The target is the bacterial RNA-binding protein KhpA.

Target sequence: MADQVEDIVSLVESVVVPLIDYPDEFEIVGNETDGTLLVEMRVNPEDAGKVIGRQGRVIKAIRTLARAAASRANMHVEVELLD

Starting binder: DEERRRRARLRELARRLRRDFREALAAMRERDPETYRRNAEDIVELFRYVLAALSRKAREAKRGDEEAARELERLLRSFAELLIRFIAIVRREQ

The two are predicted to dock like this:
């Protein structure tokens, strides 16, 4: 369980950090409860649009990728960009 | 010093990126082919977006550090390979 949580958090970080200009301001936390993993992240405000993308397409794709990884671990995952 | 640390962090994330994307793509294809097919365009766009960002970072590193530029170029090649494989998988699923 803990290894799987860290793998999913690492996946999201691996996708997000290349997209942003201020990686030192990137924060990410994963909390698992009853098979649901909540991944919450923060970026520099100037990077938020890069992670969200036009019409939310980038963050939607990040969520899709994370769900695929979580599904092998029998977990549901939610990924949120905090403001 | 901070620039060295940032480049080292990016290199480490680059190595994980290739592995993690490969694993996630395999899981997505195996687990739920219909969801995989429905989201293919968004995933292709994500890969292109990451490629563009990494290309920019590789050019910036070249201006200041040849070793960092070479490592970012290796990430670019790894990621492009994953994108090509993903596109090929998507096109075979009808």
């Amino acid at each position: 369980m803990a290894d799987q949580v860290e793998d999913i958090v690492s996946l999201v970080e691996s996708v997000v950090v290349p997209l942003i200009d201020y990686p030192d301001e990137f924060e990410i936390v994963g909390n698992e409860t009853d098979g649901t993993l909540l991944v919450e992240m923060r970026v520099n405000p100037e990077d938020a649009g890069k992670v969200i993308g036009r019409q939310g397409r980038v963050i939607k794709a990040i969520r899709t990728l994370a769900r695929a990884a979580a599904s092998r671990a029998n977990m549901h995952v939610e990924v949120e960009l905090l403001d | 010093d901070e620039e060295r640390r940032r480049r080292a962090r990016l290199r480490e994330l680059a190595r994980r990126l290739r592995r993690d994307f490969r694993e996630a793509l395999a899981a997505m294809r195996e687990r739920d082919p219909e969801t995989y097919r429905r989201n293919a365009e968004d995933i292709v766009e994500l890969f292109r977006y990451v490629l563009a960002a990494l290309s920019r970072k590789a050019r910036e590193a070249k201006r200041g550090d040849e070793e960092a530029a070479r490592e970012l170029e290796r990430l670019l090649r790894s990621f492009a390979e994953l994108l090509i494989r993903f596109i090929a998988i998507v096109r075979r699923e009808q």

The structures and outcomes that follow are computed predictions, unverified by experiment.

## Variant 1

We begin with L25K+D42N, and predicted binding is far weaker. Binder L25 has no steady target contact, while D42 forms a salt bridge with target K60. Asparagine gives up that charge, but either substitution could be responsible, and the model cannot place the variant reliably.

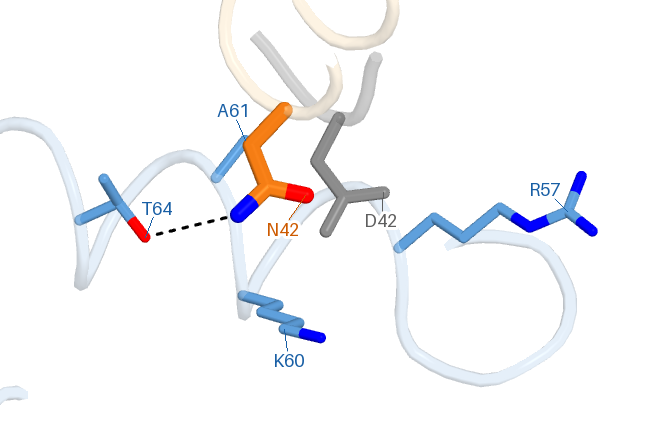
D42N near target R57, K60, A61 and T64, with the old side chain gray, the new one orange and target residues blue. Throughout, dashed lines are the polar contacts of just the one model drawn; the description keeps to bonds found in a majority of the models.

## Variant 2

A24Y+A53L is expected to hurt. These small binder alanines sit against target L65 and L19, respectively. Larger side chains may crowd the interface, though with the binding geometry now uncertain, that is only an inference.

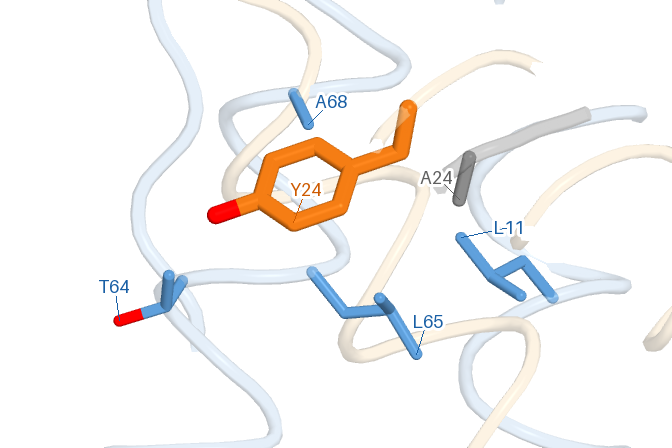
A24Y laid onto the earlier pose, near target L11, T64, L65 and A68.

## Variant 3

With R6H+R9T+L46Q, predicted affinity falls sharply. The binder's two arginines contribute little contact, but its L46 nestles among target V15, A61 and I62. No dependable pose emerges, and we can suspect the polar glutamine in that greasy patch.

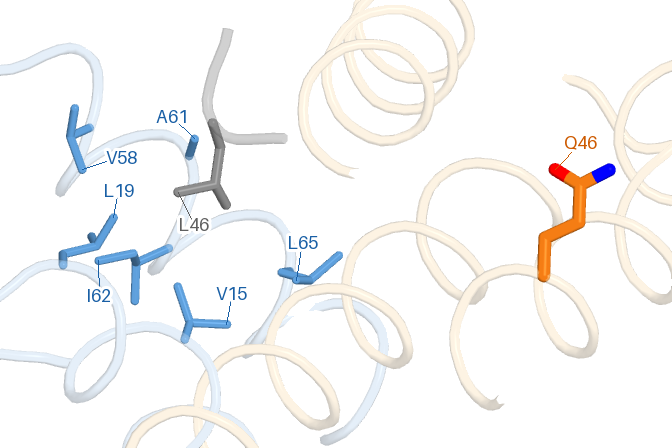
L46Q laid onto the earlier pose, near target V15, A61, I62 and L65.

## Variant 4

L46N, on its own, scores far below the baseline. Again the binder finds no clear placement, and this time position 46 alone is responsible. Asparagine probably fills the patch poorly, and the target's hydrocarbon side chains offer its amide no hydrogen bonds.

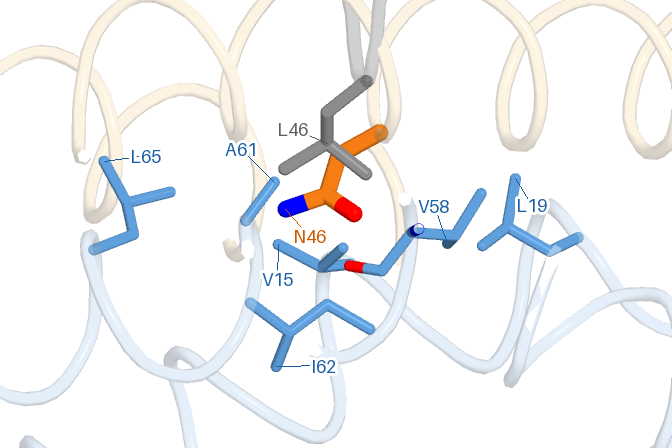
L46N laid onto the earlier pose, near target V15, A61, I62 and L65.

## Variant 5

D20N is predicted to be harmless, scoring about level with the baseline. The binder's new asparagine stays against target L11 and hydrogen-bonds to target S10, while binder R16 loses its own bond to that serine. It looks like an even trade, and the starting design stays.

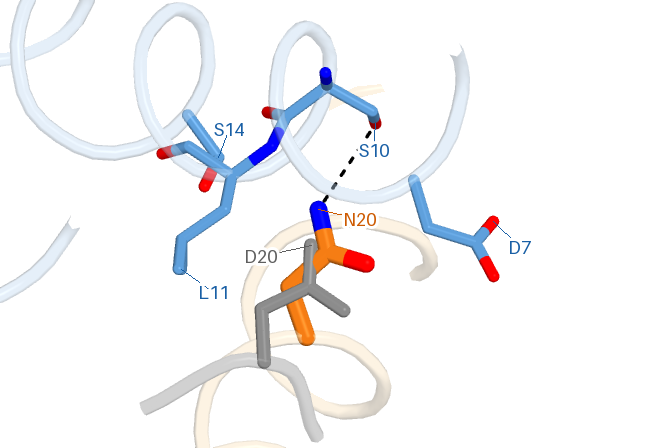
D20N near target D7, S10, L11 and S14.

## Variant 6

Next comes A24D+R56E, which is predicted to be very harmful. On the old geometry, it puts a charge against the target's hydrophobic L65 and turns the binder's salt bridge with target D21 into a repulsion. Either could explain why no convincing complex forms.

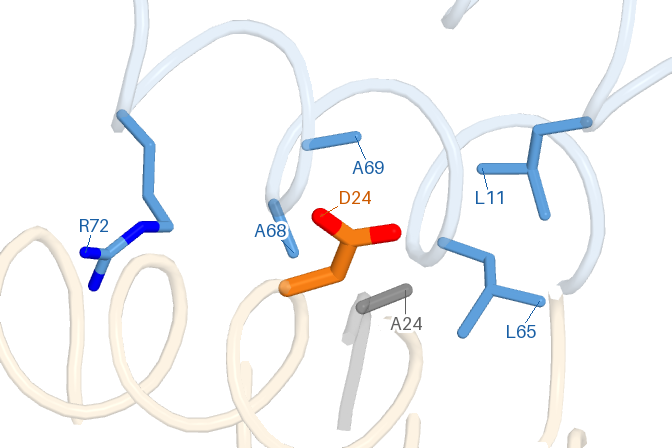
A24D laid onto the earlier pose, near target L11, L65, A68 and R72.

## Variant 7

For V50F+L54Y, predicted binding is much weaker. Binder V50 rests on target P18 and L19, and binder L54 on P18. Two aromatic rings may be too bulky here, although the new pose is too uncertain to show it.

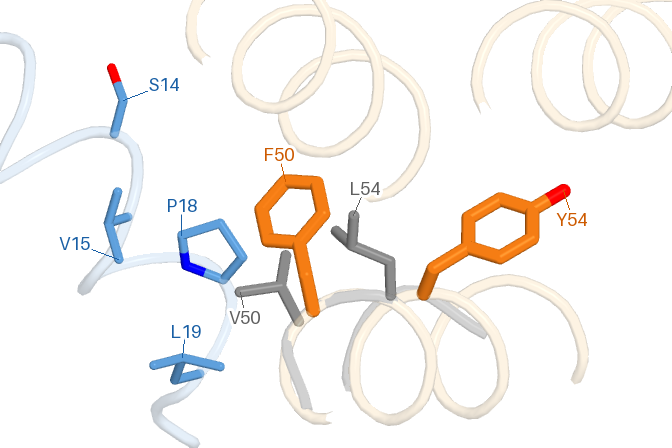
V50F+L54Y near target S14, V15, P18 and L19.

## Variant 8

E23F is expected to help, and becomes our baseline. Neither side chain touches the target steadily. Elsewhere, binder F47 gains contact with target V15, while binder L17, A24 and D42 lose interactions, including the salt bridge to target K60. The contacts do not readily explain the gain.

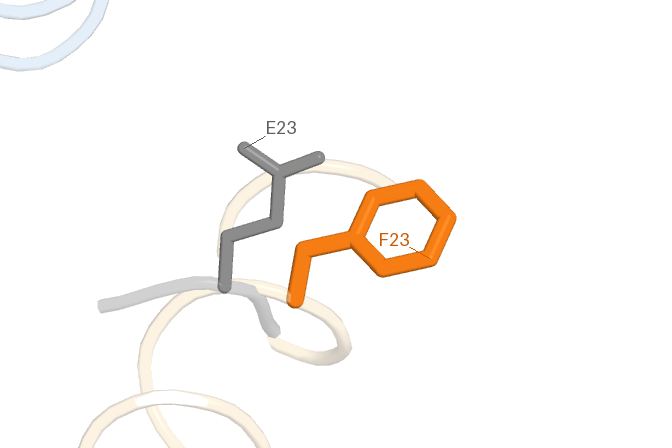
E23F, with no target residue close enough to draw.

## Variant 9

Predicted affinity rises with R6V+L13Q, so we carry both forward. Binder position 6 remains clear of the target. At 13, a leucine lying against target V17 becomes a glutamine that only grazes V17 and P18. Again, the contacts offer no obvious reason.

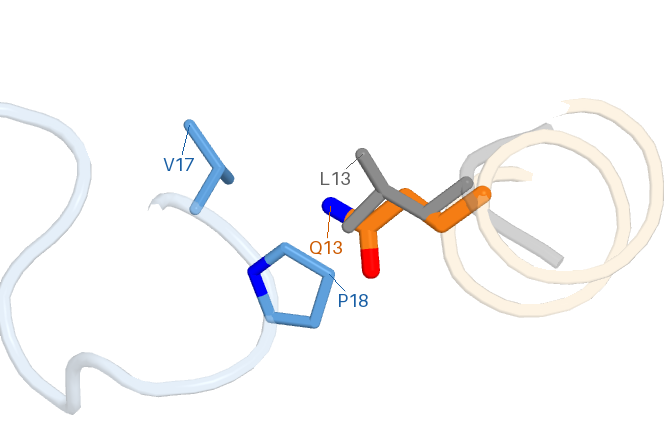
L13Q near target V17 and P18.

## Variant 10

Now D20N returns on this newer baseline, and scores far below it. The binder's aspartate hydrogen-bonds to target S14; the asparagine bonds to the backbone of target D7 instead. Binder L17 and F47 both lose target V15, which may outweigh contacts gained elsewhere. Notice how the same substitution fares differently in another background.

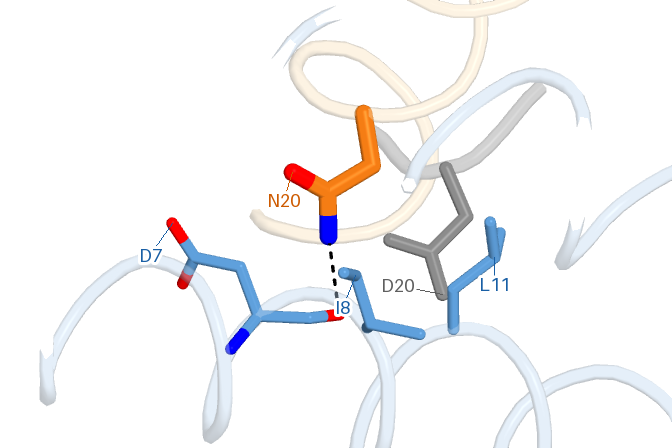
D20N near target D7, I8 and L11, with the old binder laid onto the new pose.

## Variant 11

Y49E is expected to hurt badly. The binder's tyrosine covers target L19 and V58, whereas glutamate hardly reaches them. A charged side chain is probably a poor replacement for a broad ring on this hydrophobic surface.

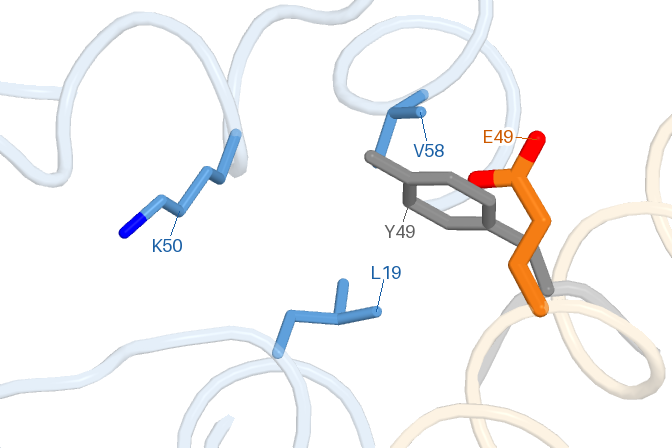
Y49E near target L19, K50 and V58.

## Variant 12

D20N+N39S is predicted to be helpful, and gives us a new baseline. This time binder N20 keeps both the contact with target L11 and the hydrogen bond to target S14. The shorter serine at 39 only brushes target T64. So N39S changes how D20N fares, perhaps by letting the helices settle differently, though we never see it alone.

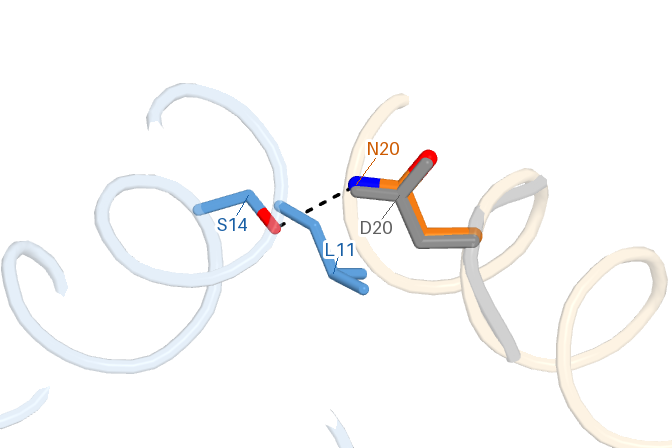
D20N near target L11 and S14.

## Variant 13

With A27G+R31N+A53S, predicted binding is stronger, and we keep all three. Binder G27 largely withdraws from target R72, while N31 keeps touching it without arginine's repelling charge. Binder S53 stays against target L19 and adds a hydrogen bond to the backbone of P18. Those last two changes make chemical sense, but we cannot divide the credit.

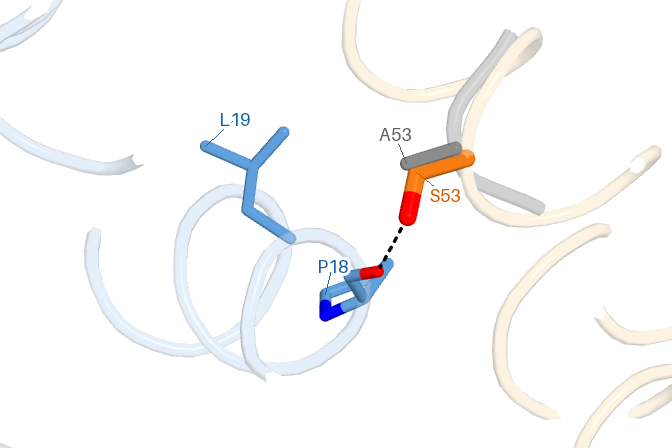
A53S near target P18 and L19.

## Variant 14

G27A+V50I sends predicted affinity steeply down. Binder A27 just skims target A68, and I50 touches the same target V15, P18 and L19 as valine did. Yet the binder shifts, losing R16's salt bridge to target E13 and hydrophobic contacts from L17 and M28. The added bulk may disturb a close fit.

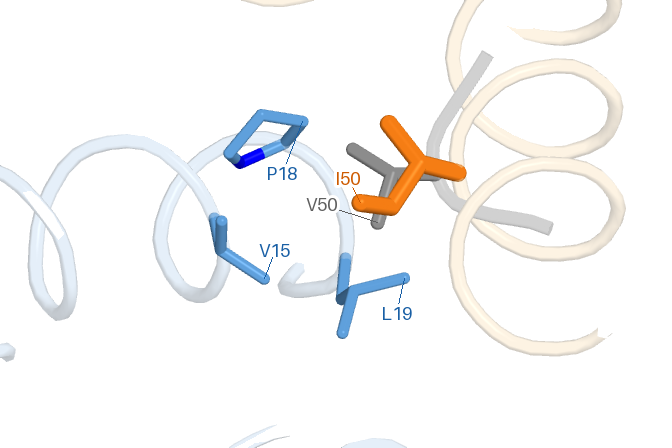
V50I near target V15, P18 and L19.

## Variant 15

Q13R+L54I scores well below the baseline, a large drop. Binder position 13 moves from target P18 to V17, while 54 stays on P18. Farther away, binder R16 and Y49 lose hydrogen bonds to the target backbone, and F47 loses target L65. Those losses may matter, but their source is unclear.

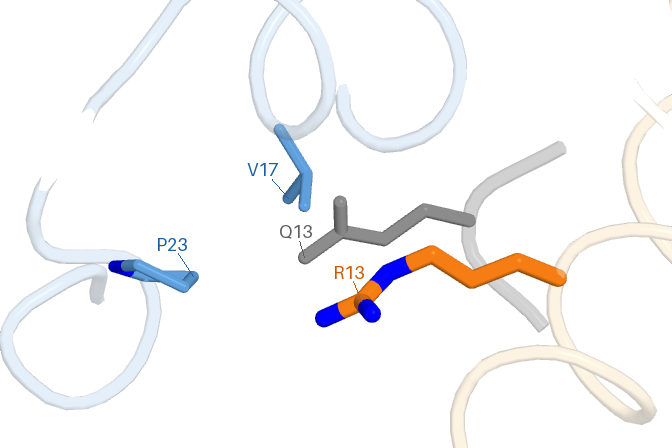
Q13R near target V17 and P23, with the old binder laid onto the new pose.

## Variant 16

G27A+Y49E is predicted to be harmful. Binder position 27 still makes only glancing contact with target R72. Replacing Y49 costs most of the contact with target L19 and V58, plus a hydrogen bond to the backbone of target K50. Given its earlier solo result, Y49E is the likelier cause.

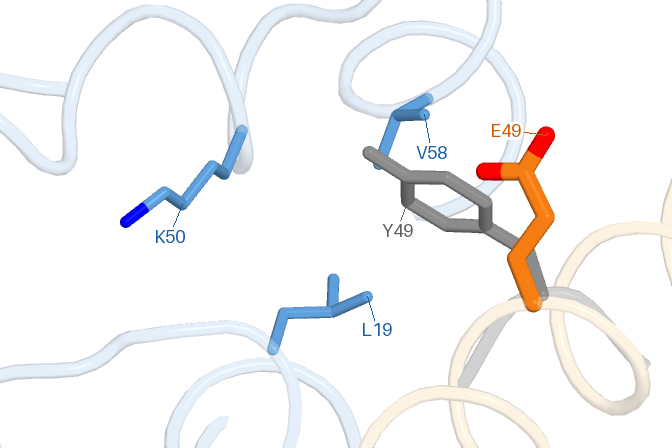
Y49E near target L19, K50 and V58.

## Variant 17

For S39E+L46M, predicted binding is weaker. Binder E39 gains a hydrogen bond to target T64 and a salt bridge to R67, while M46 trades target I62 for V15, V58 and L65. But the pose moves, and binder R16 lets go of target S10 and S14. New contacts can apparently come at the expense of existing ones.

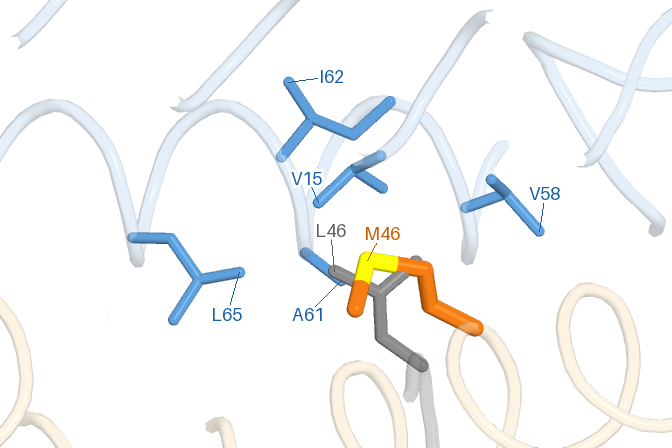
L46M near target V15, V58, A61, I62 and L65.

## Variant 18

L17M+Y49E is expected to hurt. Binder position 17 leaves target V15 for S14, and E49 again scarcely meets target L19 and V58. Binder R16 also loses several interactions, and gains elsewhere, including a salt bridge to target D7, seem not to compensate.

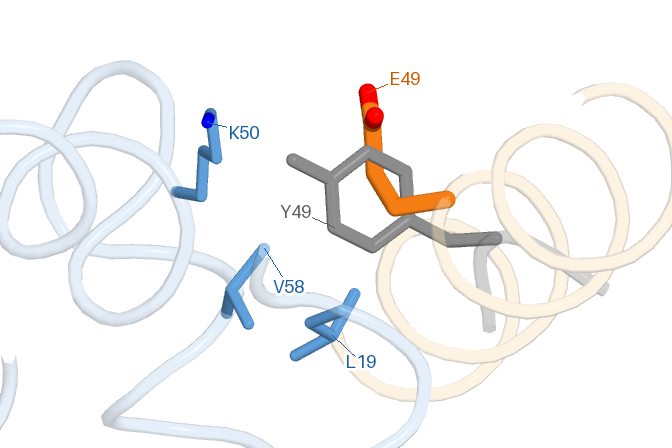
Y49E near target L19, K50 and V58.

## Variant 19

With E30R+Y49E+A52E, predicted affinity falls a long way. Binder R30 adds hydrogen bonds to the backbone of target S71 and R72, and E52 makes no steady contact. The tyrosine's interactions are again mostly gone, and binder R16 loses target S10 and E13, which plausibly outweighs the additions.

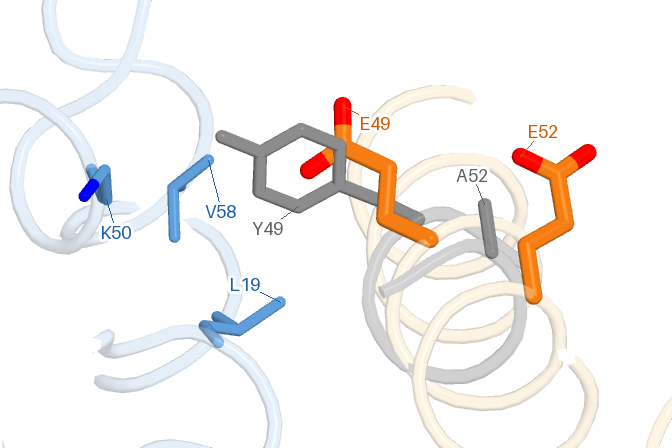
Y49E+A52E near target L19, K50 and V58.

## What this target wants

The best design overall is variant 13, which carries R6V+L13Q+D20N+E23F+A27G+R31N+N39S+A53S. It scores far above the starting binder, with a confidently modelled interface.

Final sequence: DEERRVRARLREQARRLRRNFRFALAGMRENDPETYRRSAEDIVELFRYVLASLSRKAREAKRGDEEAARELERLLRSFAELLIRFIAIVRREQ

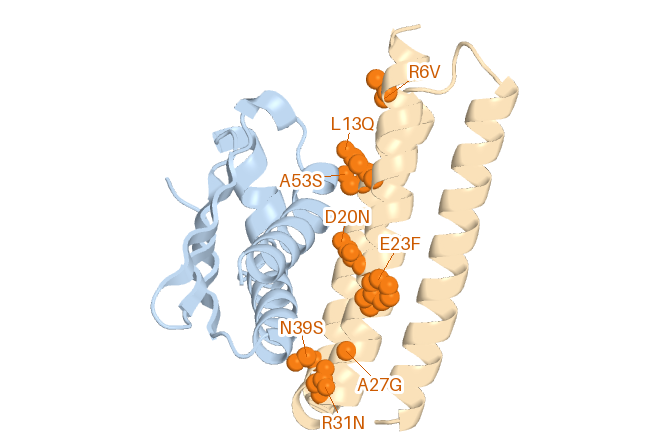
The final complex, with the target pale blue, the binder pale orange and side chains that differ from the start as orange spheres.

The predictions favor a hydrophobic center on the binder's second helix: I43, L46, F47, Y49, V50 and L54, covering target V15, P18, L19, V58, A61, I62 and L65. The clearest cases are leucine at 46 and tyrosine at 49, where single substitutions to asparagine and glutamate, respectively, sharply weaken predicted binding. From the first helix, binder L17 and M28 add contact with target V15 and A68.

Around that center, the model favors well-matched polar groups. Binder R16 engages target S10 and E13, N20 bonds to target S14, and R56 pairs with target D21. Binder S53 and K57 bond to the target backbone around P18, and neutral N31 sits beside target R72. N20 helps only in company with S39.

The predictions argue against polar replacements in the hydrophobic center and, more tentatively, extra bulk at binder positions 24, 27, 50 and 53, which we tested only in combinations. They also caution against buying new contacts at the cost of those R16 already makes.